Designing a minibinder for ribosomal protein uL22

The starting design is a helical minibinder of 89 residues that lays its first two helices against large ribosomal subunit protein uL22 from Planctomycetota. All structures and binding effects here come from computation, not from measurement.

Target sequence: MNGFEWCAKHRFARISPSKVRLVMDLVRGRPCDEALELLRFNRRRAAGMIGRVIKSAMASADEAEANMRNLYISEARVDSGPAYPRWRPKDRGRAHPILKRTSHIFIGVTDK

Starting design: SVREIQDKAERFVVGVQKKYAEIYFRASKEEKKKLRKLLEEVMDLIFEEFDKIRSLEDFEEFVEGIAEIYEKYGYDSSFIYEIFEEIIQ

Computed backbone of the complex, before any changes:
């Protein structure tokens, strides 16, 4: 089918959307192989998460016999997930919740 | 507005990262090792400072910080300022 896009997602990732987005900016629109090389040496947690989602999308494309050499990231999107409270360590004087944000990571790849 | 400045800062980051990738994939194996260290420092600065950008002055300091890292590793930093100027118009 012309215009096919293969997608993968990682919902409820335990990392803030802004942190994911900053790493996503490194790879958005790049050939998948180049994106994976850039992420491989990146020490940020988001790099590992994004890399795994890219590989999942690529695996779907590979199963559909896409041209893997021409595969590039056509969609890279981060949505906010739910926040959950986390309490400070026990040496604090008063209860003071810290909200931990989560992310929904979406990657689409296409060979055209 | 703060949202407008942060949108511009993200466009700036995207532009710089595009140029980085162009330089990286044309570089020799030995230069790639140096470029990976450069990117590590740039990403450290971005992660530390990006969410603190609230004004044009903050944005300018952010741009200067990234440019200084490129110069530290011996790379021309003029493209960083060109990207910044294109965006703040």

The binder's helix 1 runs from target R21 and D25 past L26 and R30 to E34, E37 and L38. Helix 2 covers target L22 and V23 with hydrophobic side chains and offers acidic ones to target loop residues R43 and R44. Each candidate mutates the parent sequence, meaning the best design so far. Residues belong to the binder unless marked as the target's.

1. Problem: E10 lies against target R21 and the like-charged D25, while F47 covers target K19, L22, V23 and R44. Do E10→K and F47→L strengthen binding? Solution: No, predicted binding gets far weaker, and the binder has no reliable placement. Leucine may be too small to replace the ring, though either mutation could be responsible.

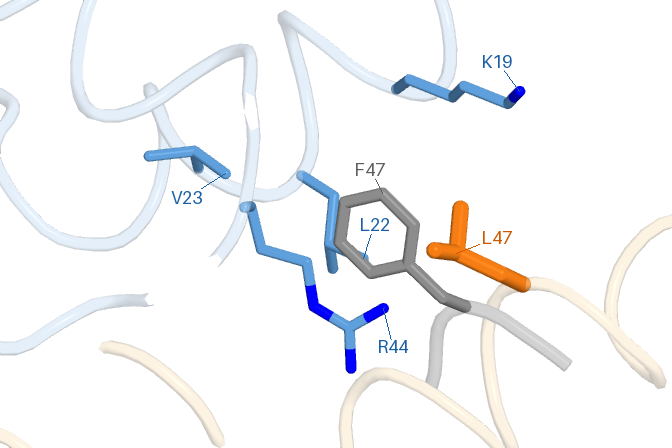
F47→L beside target K19, L22, V23 and R44, with the old side chain gray, the new one orange and target residues blue. These views use one predicted model apiece and draw its polar contacts as dashes; the text goes by what most predictions agree on, which may be fewer bonds.

2. Problem: I46, in helix 2, rests on target L22. Is I46→R harmful or helpful? Solution: Very harmful, according to the prediction, which finds no convincing complex. Arginine probably brings a charge into a spot that needs hydrophobic packing.

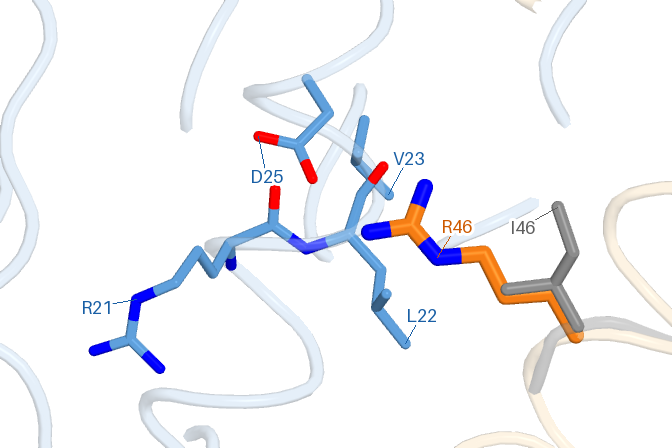
I46→R overlaid on the parent's pose, near target R21, L22, V23 and D25.

3. Problem: Y24, in helix 1, hydrogen-bonds to target E37 and lies against target E37 and L38. Which direction does affinity move with Y24→Q? Solution: Predicted affinity moves sharply downward, and the binder's position becomes uncertain. Glutamine can form hydrogen bonds, but likely lacks the reach and broad surface of tyrosine.

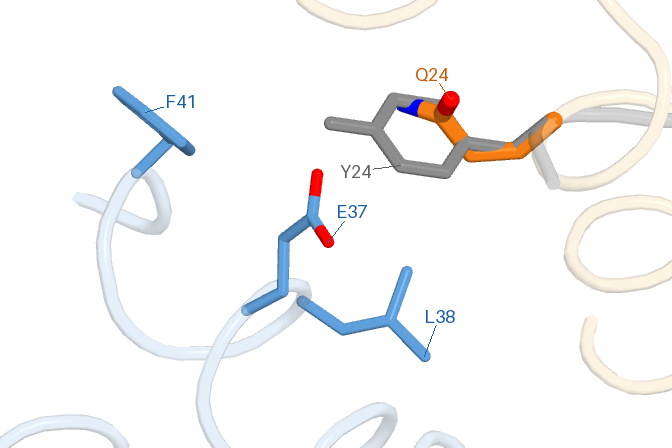
Y24→Q overlaid on the parent's pose, near target E37, L38 and F41.

4. Problem: E10 contacts target R21 and D25, V14 meets target D25, and Y20 and D51 graze target L38 and S18, respectively. Do E10→A, V14→E, Y20→W and D51→Q strengthen binding? Solution: No, computed binding is much weaker, with no dependable pose. A new negative charge beside target D25 is one plausible cause, but it is not tested alone.

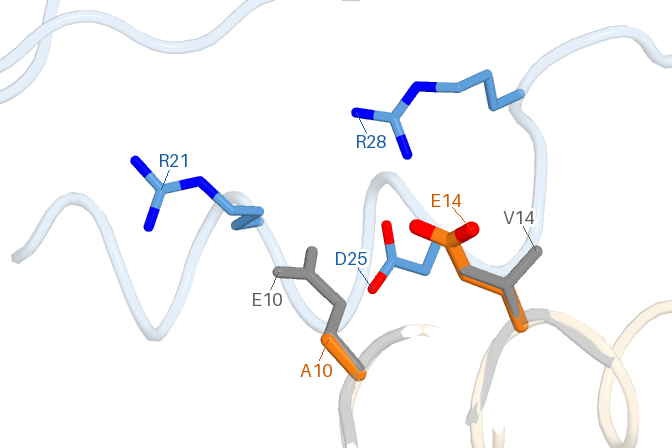
E10→A and V14→E overlaid on the parent's pose, near target R21, D25 and R28.

5. Problem: E22 has no lasting target contact, and L39 leans on target L26. Is the pair E22→D and L39→H harmful or helpful? Solution: Helpful, the prediction says, and both join the parent sequence. D22 forms a salt bridge with target R30 and H39 still meets target L26, although M43 loses contact with target V23. The salt bridge may explain the gain, but the two mutations cannot be separated.

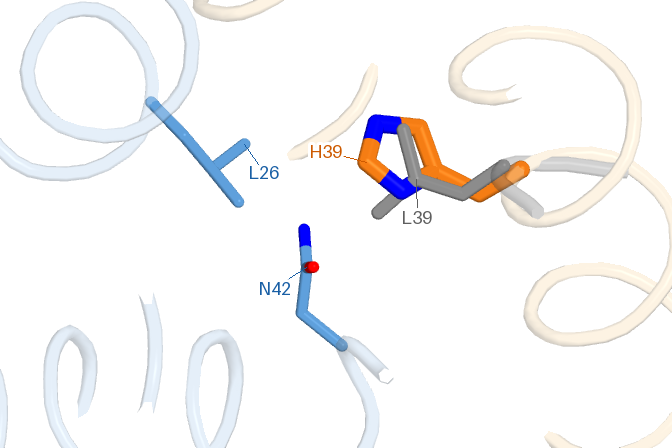
L39→H with target L26 and N42.

6. Problem: H39 sits against target L26, and F47 spans target K19, L22, V23 and R44. Which way does affinity move with H39→W and F47→M? Solution: Far downward, as modelled. W39 only brushes target L26, and M47 keeps target L22 and R44 but loses K19 and V23. Q17 gains contact with target D25 and a hydrogen bond to the backbone of target L22, which seemingly cannot offset the poorer packing of helix 2.

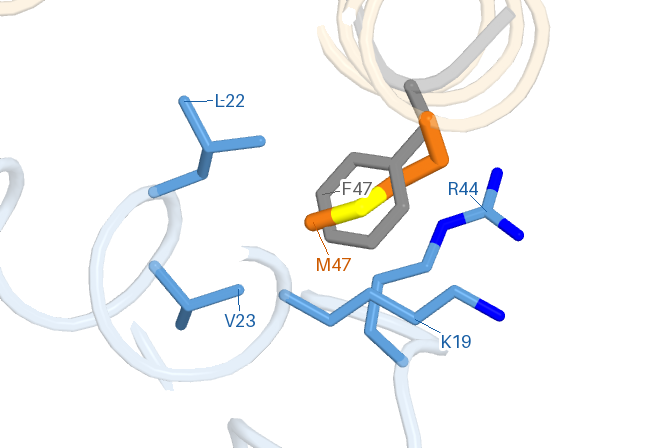
F47→M with target K19, L22, V23 and R44.

7. Problem: Q17, in helix 1, touches target L26. Does Q17→L strengthen binding? Solution: No, binding is predicted to weaken greatly. L17 still touches target L26, a reasonable hydrophobic pairing, so the contacts do not explain the loss.

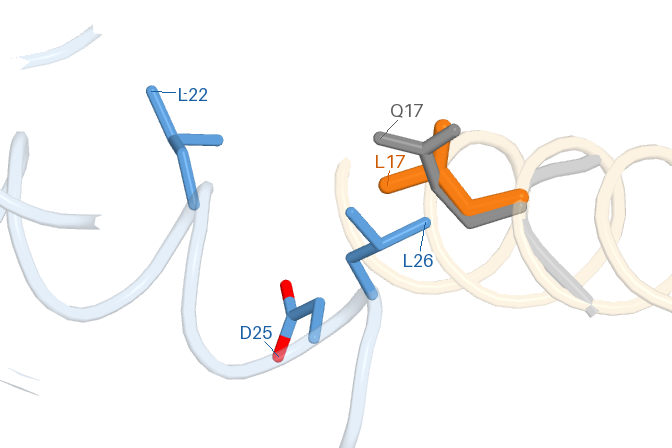
Q17→L with target L22, D25 and L26.

8. Problem: R36, in helix 2, lies against target F41. Is R36→Q harmful or helpful? Solution: Harmful, by the computation. Q36 keeps the contact, but arginine's length and positive charge may suit the aromatic ring better in this parent.

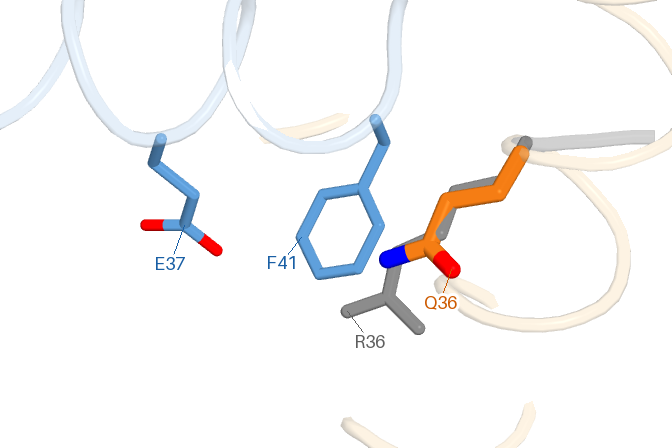
R36→Q with target E37 and F41.

9. Problem: Y20 skims target L26 and L38, and D44 forms salt bridges with target R43 and R44. Where does affinity go with Y20→K and D44→F? Solution: Expected affinity falls steeply, and no trustworthy pose emerges. Phenylalanine cannot form those salt bridges, and lysine puts a charge near leucines, so either could contribute.

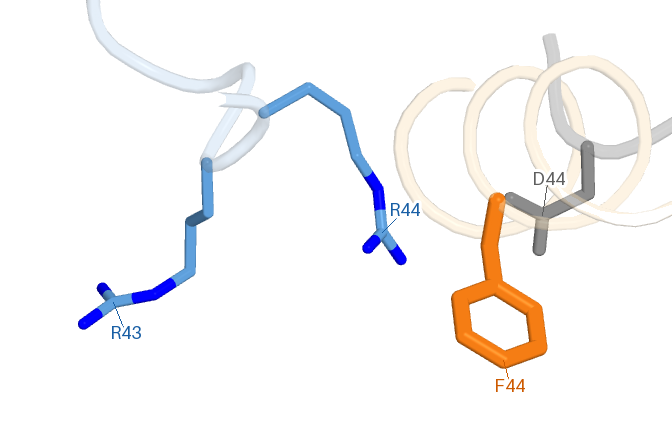
D44→F with target R43 and R44.

10. Problem: E68, in helix 3, makes no consistent contact with the target. Does E68→K strengthen binding? Solution: Yes, it strengthens predicted binding and enters the parent sequence. K68 has no consistent target contact either, so the interface offers no explanation.

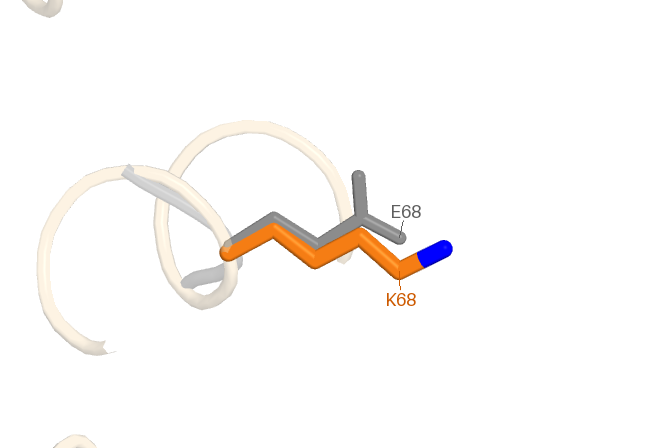
E68→K, with no target residue close enough to be drawn.

11. Problem: K18 grazes target R30, A21 nestles against target R30 and L38, R36 meets target F41, and F50 covers target L22. Is combining K18→E, A21→D, R36→F and F50→M harmful or helpful? Solution: Severely harmful in the prediction, which cannot place the binder with confidence. Aspartate may fit poorly in alanine's place, but any of the mutations could share the blame.

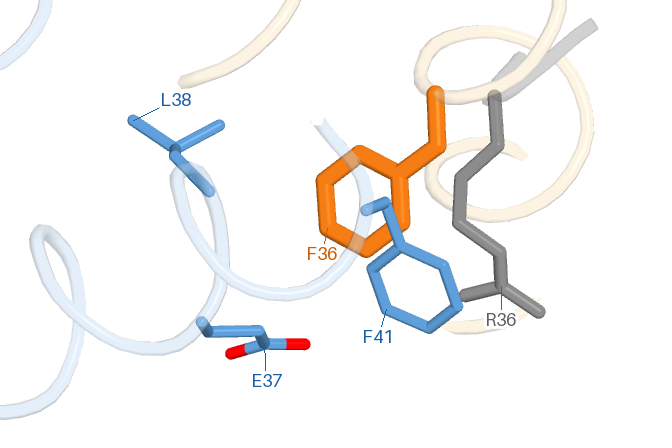
R36→F with target E37, L38 and F41.

12. Problem: Q17 still rests on target L26 in the parent sequence that carries K68. Which direction does affinity move with Q17→L here? Solution: Downward, as computed. Leucine again preserves the contact, leaving the decline unexplained.

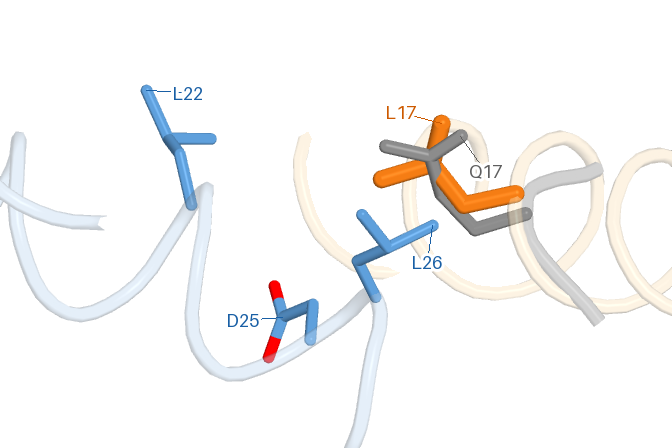
Q17→L beside target L22, D25 and L26.

13. Problem: K18 brushes target R30, Y24 hydrogen-bonds to target E37, D44 pairs with target R44, and F47 covers target K19, L22, V23 and R44. Do K18→Q, Y24→F, D44→P and F47→I strengthen binding? Solution: No, modelled binding gets far weaker, with no credible pose. Possible causes include losing the hydroxyl at 24, the charge at 44 and the ring at 47, and proline may also distort helix 2.

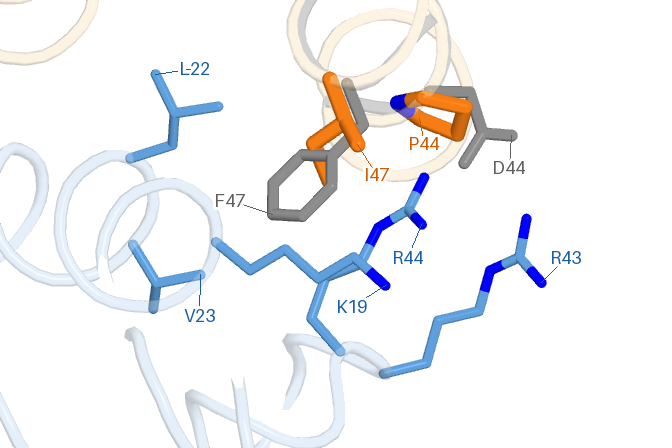
F47→I and D44→P overlaid on the parent's pose, near target K19, L22, V23, R43 and R44.

14. Problem: V14 meets target D25, Q17 meets target L26, R36 lies on target F41, and E40 forms a salt bridge with target R43. Is combining V14→A, Q17→L, R36→Q and E40→N harmful or helpful? Solution: Helpful, as predicted, and all four pass into the parent sequence. A14, L17 and Q36 keep those partners, and L17 also reaches target D25. N40 stays against target R43, trading the salt bridge for hydrogen bonds to the backbone of target F41 and R43. Nearby, H39 now touches and hydrogen-bonds to target N42, while Y20 settles onto target L26. Since Q17→L and R36→Q each hurt alone, their effects may depend on their neighbors or be outweighed by a closer fit to the loop.

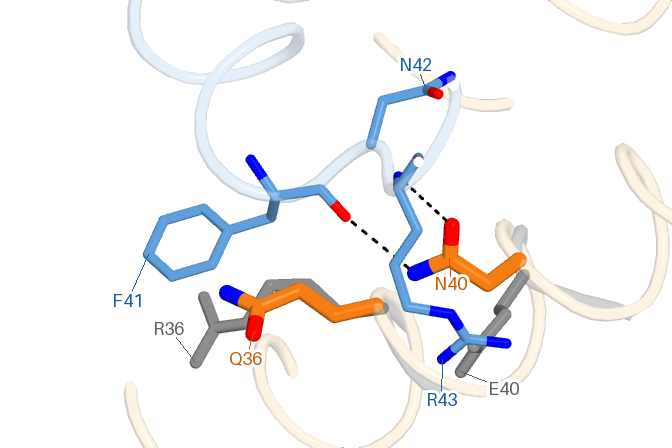
E40→N and R36→Q with target F41, N42 and R43.

15. Problem: K32, in helix 2, only just reaches target E37. Which way does affinity move with K32→N? Solution: Predicted affinity stays about where it is, and the parent sequence keeps K32. N32 makes the same glancing contact, suggesting that this position contributes little.

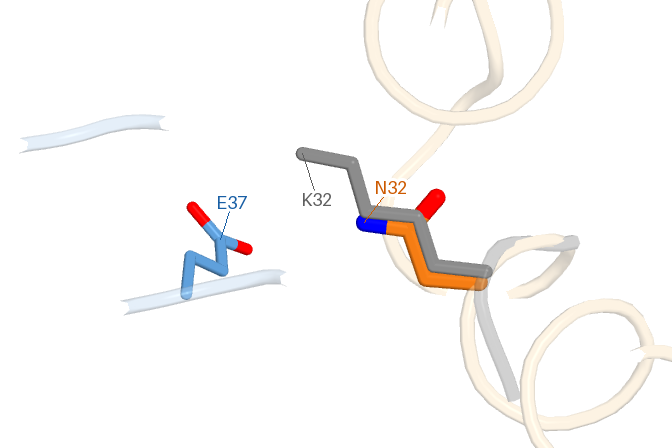
K32→N with target E37.

16. Problem: Y20 rests on target L26, while Y24 lies against target E37 and L38 and hydrogen-bonds to that glutamate. Do Y20→K and Y24→F strengthen binding? Solution: No, binding is expected to be far weaker, and the pose is unresolved. A charge beside target L26, the lost hydrogen bond, or both are likely causes.

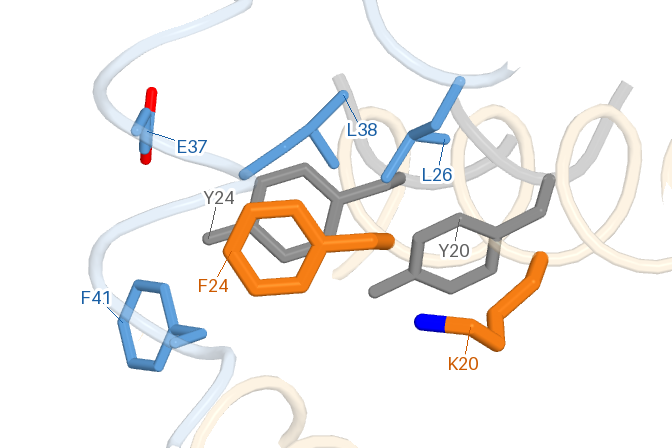
Y24→F and Y20→K with target L26, E37, L38 and F41.

The best design overall is candidate 14, which is predicted to bind far better than the start. It carries V14→A, Q17→L, E22→D, R36→Q, L39→H, E40→N and E68→K, and its interface is modelled with confidence.

Final sequence: SVREIQDKAERFVAGVLKKYADIYFRASKEEKKKLQKLHNEVMDLIFEEFDKIRSLEDFEEFVEGIAKIYEKYGYDSSFIYEIFEEIIQ

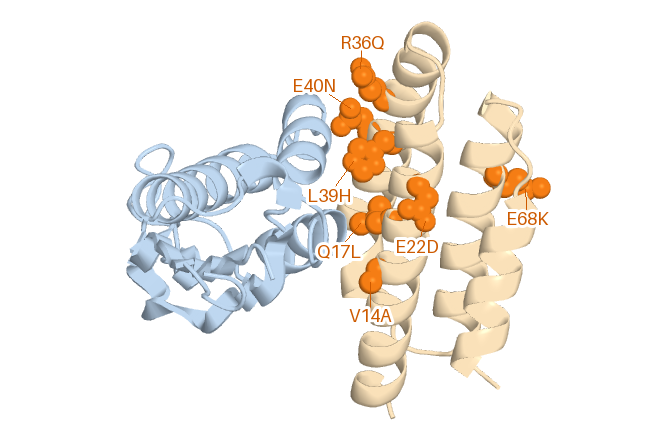
The whole final complex, with the target pale blue, the binder pale orange and side chains that differ from the start as orange spheres.

Against this target, the predictions favor hydrophobic cover for target L22 and V23, supplied by I46, F47 and F50, and aromatic rings at 24 and 25 against target E37 and L38. Tyrosine suits position 24, where it both packs and hydrogen-bonds. Between these patches, L17, Y20 and H39 surround target L26, and the small A21 fits against target R30 and L38.

Around this center, the favored design sets acidic D22 opposite target R30 and D44 opposite target R43 and R44. Polar H39 and N40 hydrogen-bond to the target loop from F41 to R43. The support for these choices comes from combined mutations, so their individual worth is uncertain.

The predictions disfavor arginine at 46, glutamine at 24, and Q17→L or R36→Q made alone. Less directly, they argue against replacing Y20, F47 or D44, removing the hydroxyl of Y24, or putting acidic side chains at 14 or 21.